Student: What surface does this minibinder cover on its target, the SlyX protein?

Target: MNEINPKNKNVSNPQVDNLTTQADLQLQLVELQMNMSHLELTVERLDEVITRQDKHIQTLQRQLQFIYKQVESQDEEGGVAPFDVMADRPPHY

Starting binder: SSPSKLLKIFEALFSRLASKFETQSALRKEQKEYRKLLSGLGGGGDEDDDDEEADELFDAIQDMLNAIFQSIRKIMKSS

The predicted pose of the binder on its target:
């Protein structure tokens, strides 16, 4: 005897129109959830691009540091002053 | 109830996207500065592929936001 819930519907305003409207709303909510999930996946791809750009910046910084070390070894014949390229790097987010 | 929750979700999404746009714009600017420094030393790069991919993703996100707005309007009309 499954008694708990004929859906608490002492308010039985029928019927097919309400069920069809409820089903249509469920489908629209599922569609919205799917669209929002797709958006989240696309934002995750954007995060991956941002991470790759950050790594590319780190590589460029290492290349610059390597060049400064070479100039420093020549001991002023090149005339290039060292500087800290990391000081102004913006936060990653 | 439901419209209020949808609005909150949307505001959070918008805030996240604005933050990611600012971050990507800052990284793009910083990469350009380093490329200039290394270009004077004989370097070159093809870092433009990441900028292009980011631009494509931002465009796709805008299209998806439009689709989500239309879905919300449909739901509000049905309820």
């Amino acid at each position: 005897m499954n008694e708990i819930n004929p859906k608490n519907k002492n308010v039985s305003n029928p019927q097919v129109d309400n069920l069809t409207t409820q089903a249509d709303l469920q489908l629209q909510l599922v569609e919205l959830q799917m669209n929002m999930s797709h958006l989240e996946l696309t934002v995750e791809r954007l995060d991956e691009v941002i991470t790759r750009q950050d790594k590319h910046i780190q590589t460029l910084q290492r290349q610059l540091q390597f060049i400064y070390k070479q100039v420093e070894s020549q001991d002023e014949e090149g005339g290039v002053a060292p500087f800290d390229v990391m000081a102004d790097r913006p936060p990653h987010y | 109830s439901s419209p209020s929750k949808l609005l909150k979700i949307f505001e959070a999404l918008f805030s996240r996207l604005a933050s990611k746009f600012e971050t990507q714009s800052a990284l793009r600017k910083e990469q350009k500065e380093y490329r200039k420094l290394l270009s004077g030393l004989g370097g070159g790069g093809d870092e433009d592929d990441d900028d292009e991919e980011a631009d494509e993703l931002f465009d796709a996100i805008q299209d998806m936001l439009n689709a989500i707005f239309q879905s919300i309007r449909k739901i509000m009309k049905s309820s």

Tutor: The binder's two helices lie along a helical stretch of SlyX, covering a stripe of hydrophobic side chains bordered by charged and polar ones. Every structure and binding outcome here comes from computation, not experiment. Each step mutates the reference, meaning the best binder so far, initially the starting one.

Student: Step 1 makes L27M, E30Q and L57W. On helix 1, L27 touches target I50 and I57, and E30 touches I57; on helix 2, L57 meets target R45 and L46. Does recognition improve?

Tutor: No, predicted recognition worsens greatly. No reliable pose emerges, so contacts cannot identify the cause, though tryptophan may be too bulky for that site.

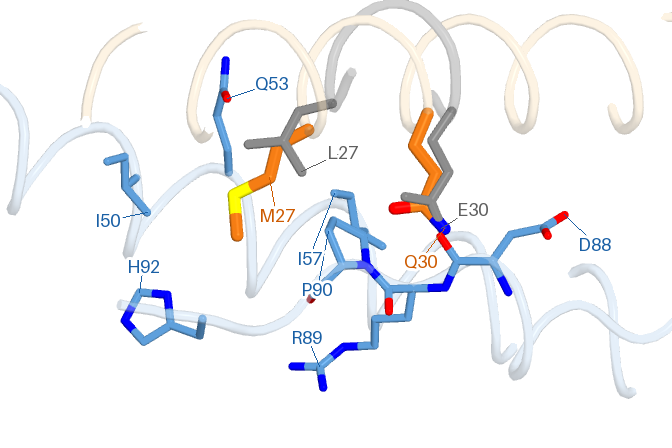
L27M and E30Q near target I50 and I57, with old side chains gray, new ones orange and target residues blue. Only one of the repeated predictions is pictured each time, with dashes for its possible hydrogen bonds; only those that persist from model to model count as bonds in the text.

Student: Step 2 makes R16E, Y34R and F58I. R16 pairs with target E40, Y34 lies against target I57, L60, Q61 and L64, and F58 against target L46. Is this a stronger binder or a weaker one?

Tutor: A far weaker one, by prediction, with no dependable placement. Glutamate may repel target E40, and losing both aromatic rings may cost packing.

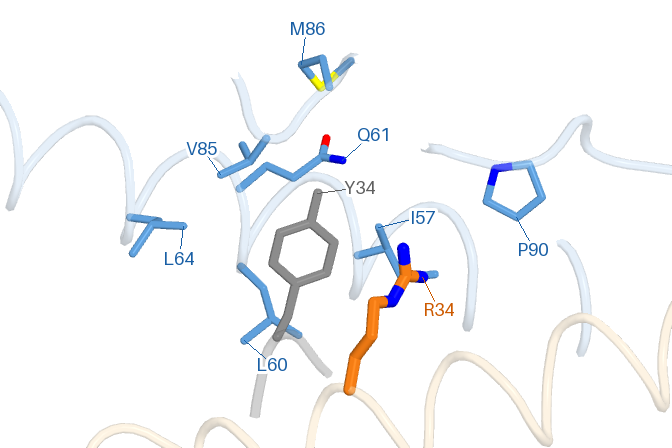
Y34R, overlaid on the reference pose, near target I57, L60, Q61 and L64.

Student: Step 3 makes L41I, E53A and L57N. L41 touches target I67, E53 meets target V49 and R52, and L57 rests on target R45 and L46. How does binding compare?

Tutor: It is computed to be far worse. The binder shifts, and none of the new side chains holds a steady contact. Losing the salt bridge to target R52 and making a packing leucine polar are plausible causes.

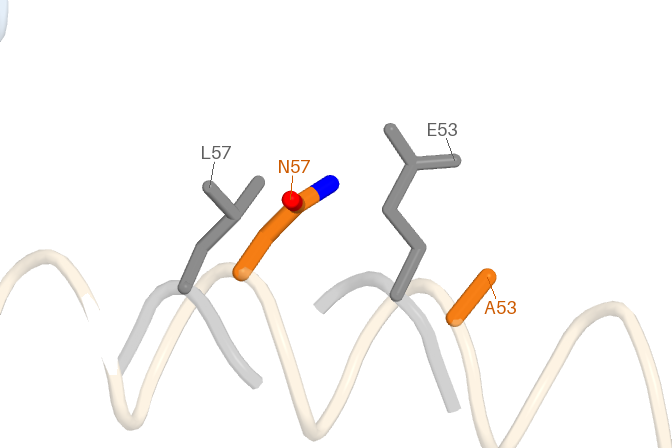
L57N and E53A, with the reference binder overlaid on the variant's pose.

Student: Step 4 makes R16E, Y34E and F58L, revisiting the bridge to target E40, the tyrosine's hydrogen bond to target Q61 and the ring on target L46. How would it fare?

Tutor: Likely far worse than the reference, as the prediction finds no settled pose. Charge repulsion and lost aromatic packing are again suspects, but their effects cannot be separated.

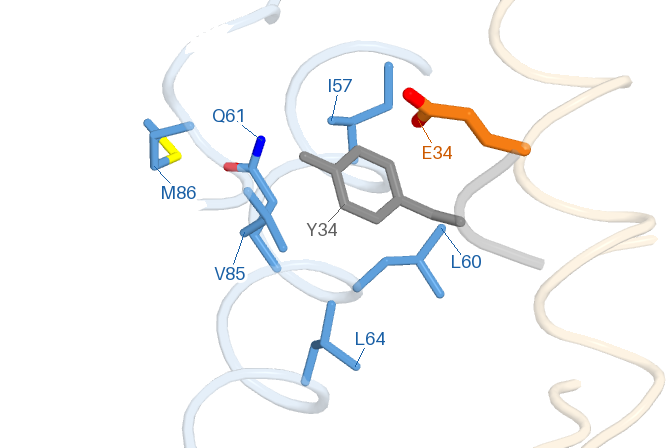
Y34E, overlaid on the reference pose, near target I57, L60, Q61 and L64.

Student: Step 5 makes L6M, E30L and L38A, all on helix 1. L6 touches target L32, E30 target I57, and L38 target L60, Q63 and L64. How does this variant bind?

Tutor: Much more weakly, in the model. M6 adds target Q33 and M36, and L30 adds target D88 and R89, but A38 only grazes target L60 and L64. Alanine may be too short to cover those leucines.

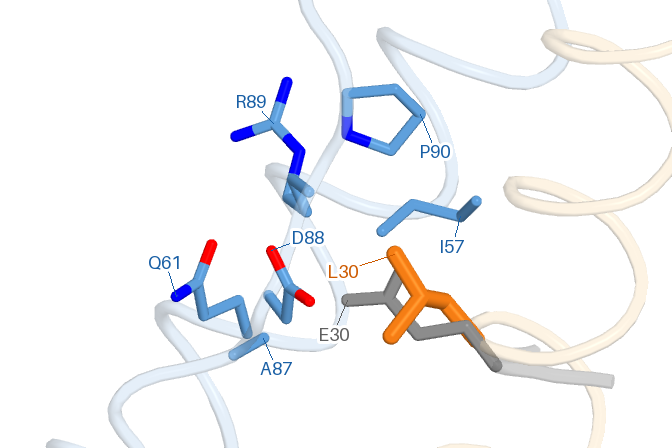
E30L near target I57, D88 and R89.

Student: Step 6 makes E30I, Q31E and D50R. E30 and Q31 touch target I57, while D50 forms a salt bridge with target R52. Does this compromise binding?

Tutor: Yes, predicted binding suffers. I30 and E31 still touch target I57, and E31 hydrogen-bonds to target Q53 and H56, but R50 has no lasting partner. Placing a positive charge near target R52 may outweigh the gains.

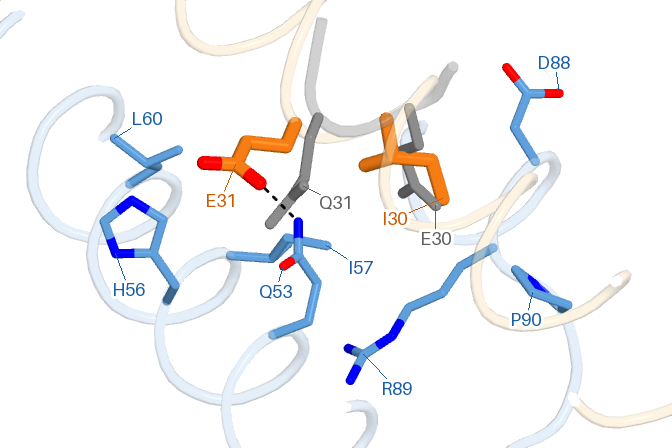
Q31E and E30I near target Q53, H56, I57 and R89.

Student: Step 7 makes E30R, A54L and A60L. E30 touches target I57; on helix 2, A54 skims target L46 and V49, and A60 has no steady contact. Does recognition improve?

Tutor: No, modelled recognition worsens. R30 keeps target I57, and the leucines reach target V49 and T42, but binder Q24 and D51 lose hydrogen bonds to target Q53. The added bulk may disturb that polar fit.

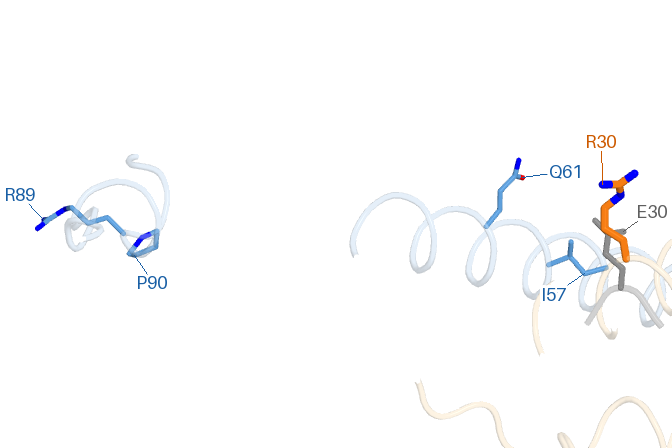
E30R near target I57, Q61 and R89.

Student: Step 8 makes D50R, E53M and I68M. Both acids pair with target R52, and I68 sits among target L32, N35, M36 and L39. Stronger or weaker?

Tutor: Far weaker, the prediction says, and its placement is uncertain. Removing both partners of target R52 could be responsible, as could putting flexible methionine where branched isoleucine fits.

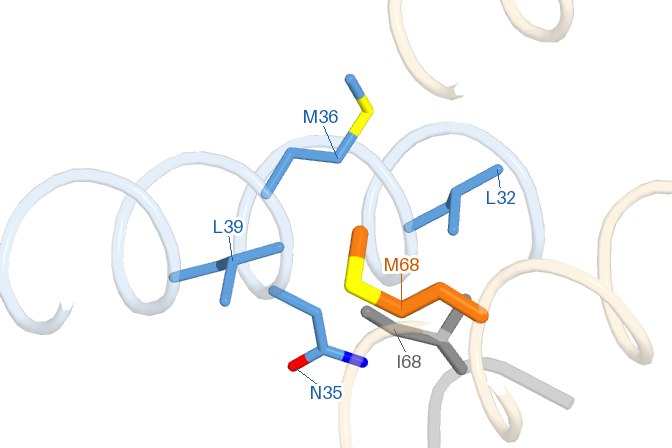
I68M near target L32, N35, M36 and L39.

Student: Step 9 makes E30D, L41F and E47R. E30 touches target I57, L41 touches target I67, and E47 has no regular partner. How does binding compare?

Tutor: It is predicted to bind comparably, so the reference stays. D30 bridges to target R89, F41 keeps target I67, and R47 remains free. Binder L6 and I9 lose contacts, perhaps offsetting the new bridge.

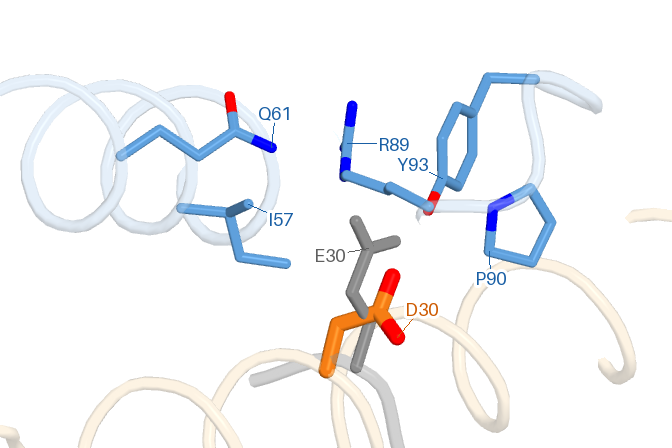
E30D near target I57 and R89.

Student: Step 10 makes E30R, F58L and S78G. E30 meets target I57, F58 presses on target L46, and S78 brushes target Q28. How would it fare?

Tutor: It is expected to fare worse. R30 retains target I57 and G78 grazes target L25, while L58 scarcely reaches target L46, which binder K20 also loses. Thinner coverage of that leucine is a likely cost.

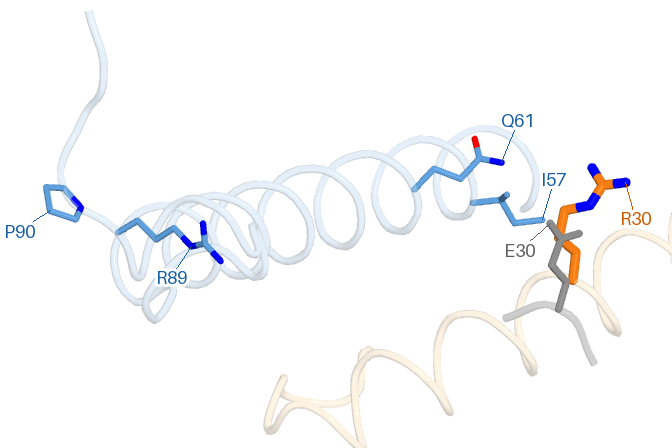
E30R beside target I57, R89 and P90.

Student: Step 11 makes F58G, S71E and S78A. F58 covers target L46, S71 lightly touches target L32 and N35, and S78 brushes target Q28. How does this one bind?

Tutor: More weakly than the reference, by computation. G58 and A78 make no stable contact, and E71 only skims target E31, L32 and N35. As in step 10, the missing ring may leave target L46 poorly covered; glycine can also loosen a helix.

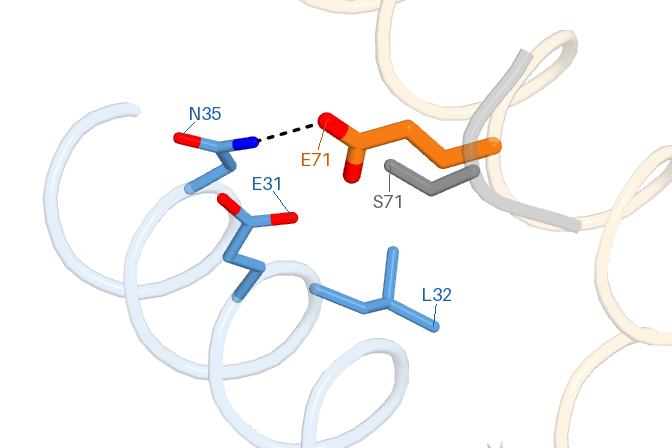
S71E near target E31, L32 and N35.

Student: Step 12 makes Q24I, Y34L and L57W. Q24 touches target I50 and hydrogen-bonds to target Q53, Y34 hydrogen-bonds to target Q61, and L57 meets target R45 and L46. Is binding compromised?

Tutor: Yes, severely in the prediction, which yields no trustworthy pose. Neither I24 nor L34 can form those side-chain hydrogen bonds, and tryptophan may again fit poorly.

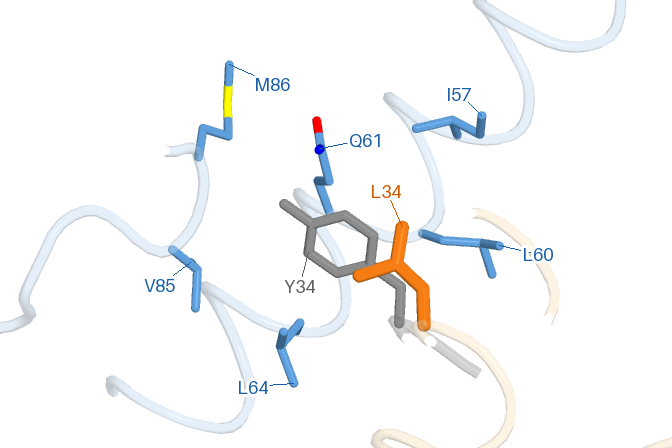
Y34L near target I57, L60, Q61 and L64.

Student: Step 13 makes K20I, T23F and L57Q. K20 lies along target V43 and L46 and pairs with target D47, T23 grazes target I50 and H92, and L57 meets target R45 and L46. Does recognition improve?

Tutor: No, computed recognition falls sharply, with no clear pose. Isoleucine cannot replace the salt bridge, and glutamine makes a packing position polar; either might contribute.

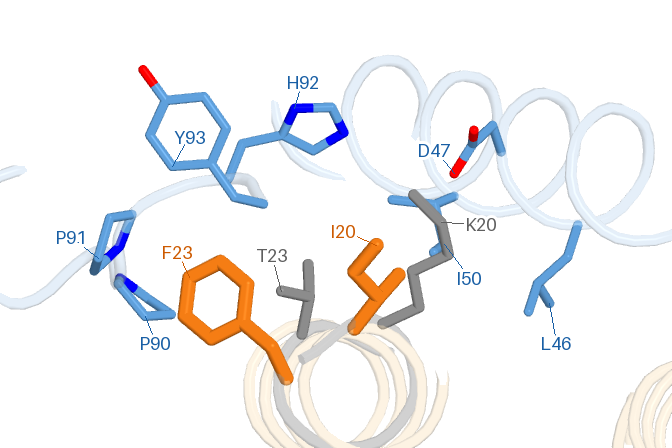
K20I and T23F, overlaid on the reference pose, near target L46, D47, I50 and H92.

Student: Step 14 makes L13K, L38I and I61V. L13 touches target L39, L38 meets target L60, Q63 and L64, and I61, on helix 2, meets target L39 and T42. Stronger or weaker?

Tutor: A stronger binder, as predicted, and it becomes the reference with all three mutations. K13 lies against target M36 and forms a salt bridge with target E40, I38 keeps target L60, and V61 meets target T42 and V43. The pose shifts, bringing binder F10 onto target L32 and Q33, and binder F14 onto target M36. Lysine plausibly suits the stripe's edge, its carbon chain packing while its tip finds an acid, though its contribution is not isolated.

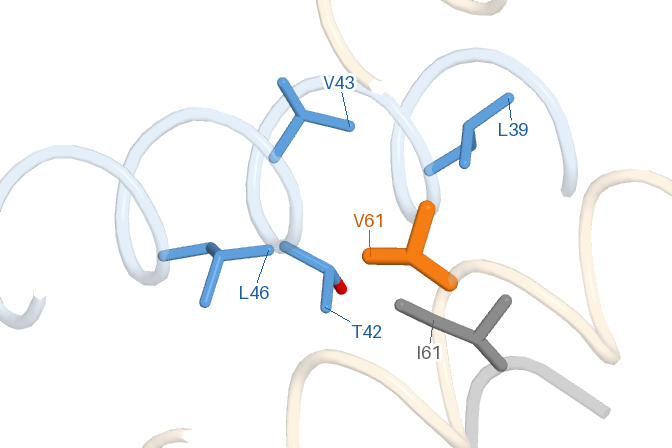
I61V near target L39, T42, V43 and L46.

Student: Step 15 makes F14H, R35L and S79L. F14 rests on target M36, R35 barely reaches target Q53, and the terminal S79 has no steady contact. How does binding compare?

Tutor: It is modelled to bind better, and all three carry forward into the new reference. H14 keeps target M36, L35 settles against target Q53 and I57, and L79 reaches target L25. The leucines may help by extending hydrophobic coverage toward both ends of the stripe, even though binder D50 loses its bridge to target R52.

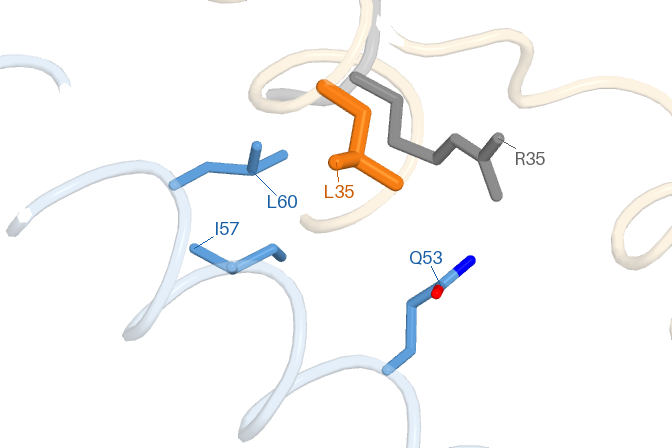
R35L near target Q53, I57 and L60.

Student: Step 16 makes L6R, R28H and Y34E. L6 now touches target L29, R28 skims target Q53, and Y34 meets target I57 and hydrogen-bonds to target Q61. How would it fare?

Tutor: The expectation is far worse than the reference. The binder shifts: R6 pairs with target E40, H28 meets target I57, and E34 reaches target L64 and Y68. Binder P3 leaves target L25, and F10 leaves target L32 and Q33. Charges at two packing positions may favor a poorer alignment.

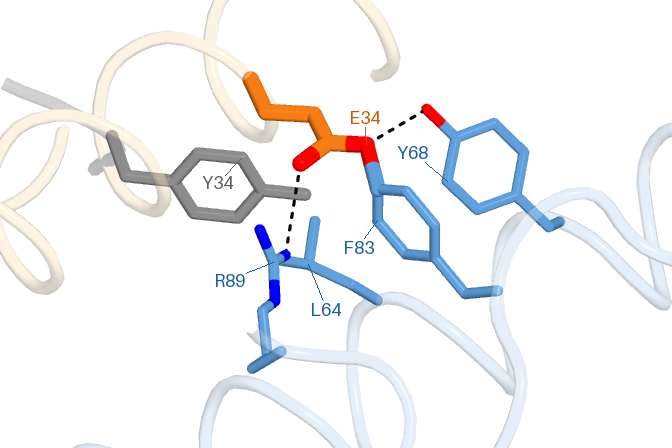
Y34E near target L64 and Y68, with the reference binder overlaid on the variant's pose.

Student: Step 17 makes L7S, L27F and Y34R. L7 grazes target L29 and L32, L27 touches target I50, and Y34 meets target I57 and Q61. How does this variant bind?

Tutor: About as the reference does, by prediction, so it is not adopted. S7 has no steady contact, F27 covers target I50 and D54, and R34 keeps target I57 while pairing with target D54. That bridge, with others from binder D50 and E53 to target R52 and R45, may compensate for the lost tyrosine.

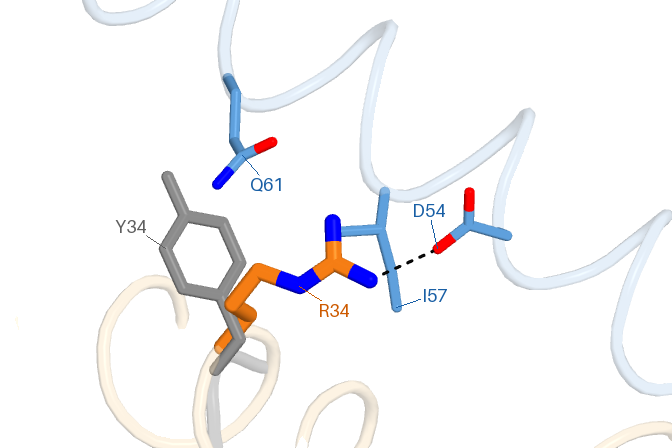
Y34R near target D54, I57 and Q61.

Student: Step 18 makes K13P, L17W and L79I. K13 meets target M36 and E40, L17 sits against target L39, E40 and V43, and L79 touches target L25. Does this compromise binding?

Tutor: Yes, modelled binding is worse. W17 and I79 keep the same partners, but P13 retains only target M36, and binder F58 and V61 lose target L46. Proline removes the salt bridge and may distort helix 1, while tryptophan may crowd the interface.

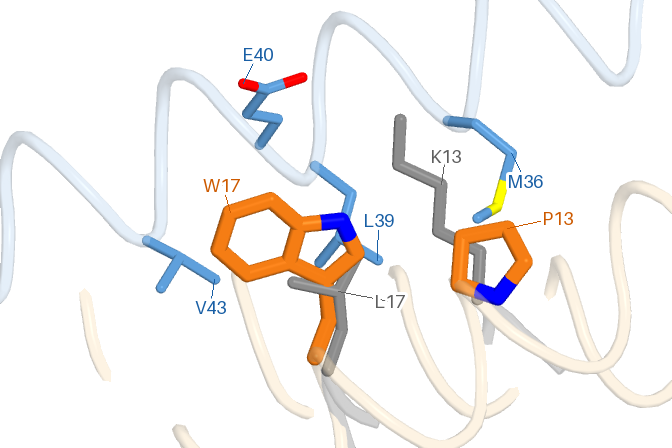
L17W and K13P near target M36, L39, E40 and V43.

Student: Which design comes out best overall?

Tutor: The step 15 design, carrying L13K, F14H, R35L, L38I, I61V and S79L. It is predicted to bind far better than the start, with a confidently modelled interface.

Its sequence: SSPSKLLKIFEAKHSRLASKFETQSALRKEQKEYLKLISGLGGGGDEDDDDEEADELFDAVQDMLNAIFQSIRKIMKSL

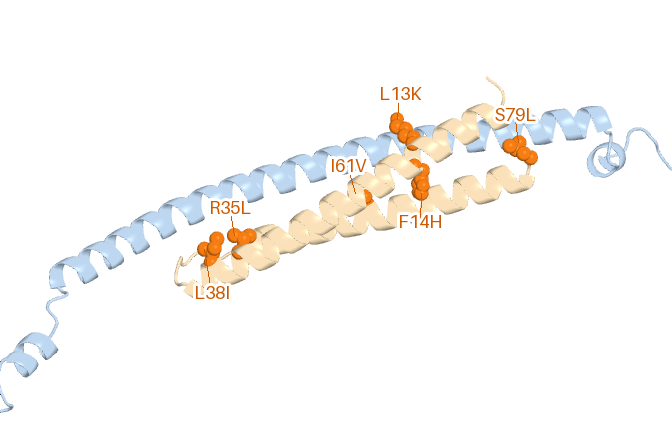
The whole final complex, with the target pale blue, the binder pale orange and side chains that differ from the start as orange spheres.

Student: What does this target want from a binder?

Tutor: The predictions favor hydrophobic coverage along the whole stripe. Binder L57, F58 and V61 surround target L46; binder L17, M64 and I68 cover target L39; and binder F10, I72 and I75 cover target L32. At the ends, binder L79 meets target L25, while binder L35 and I38 meet target I57 and L60.

Along the edges, they favor complementary polar groups: binder K13 and K20 facing target E40 and D47, and a hydrogen-bonding Q24. Binder position 34 appears to suit a large side chain that both packs and makes a polar contact, either tyrosine or, in one setting, arginine.

Because the mutations come in groups, individual blame remains an inference. Still, the predictions disfavor binders carrying tryptophan or polar amides at 57, smaller residues at 58, alanine at 38, glutamate at 16 or 34, arginine at 50, or proline within the helix at 13.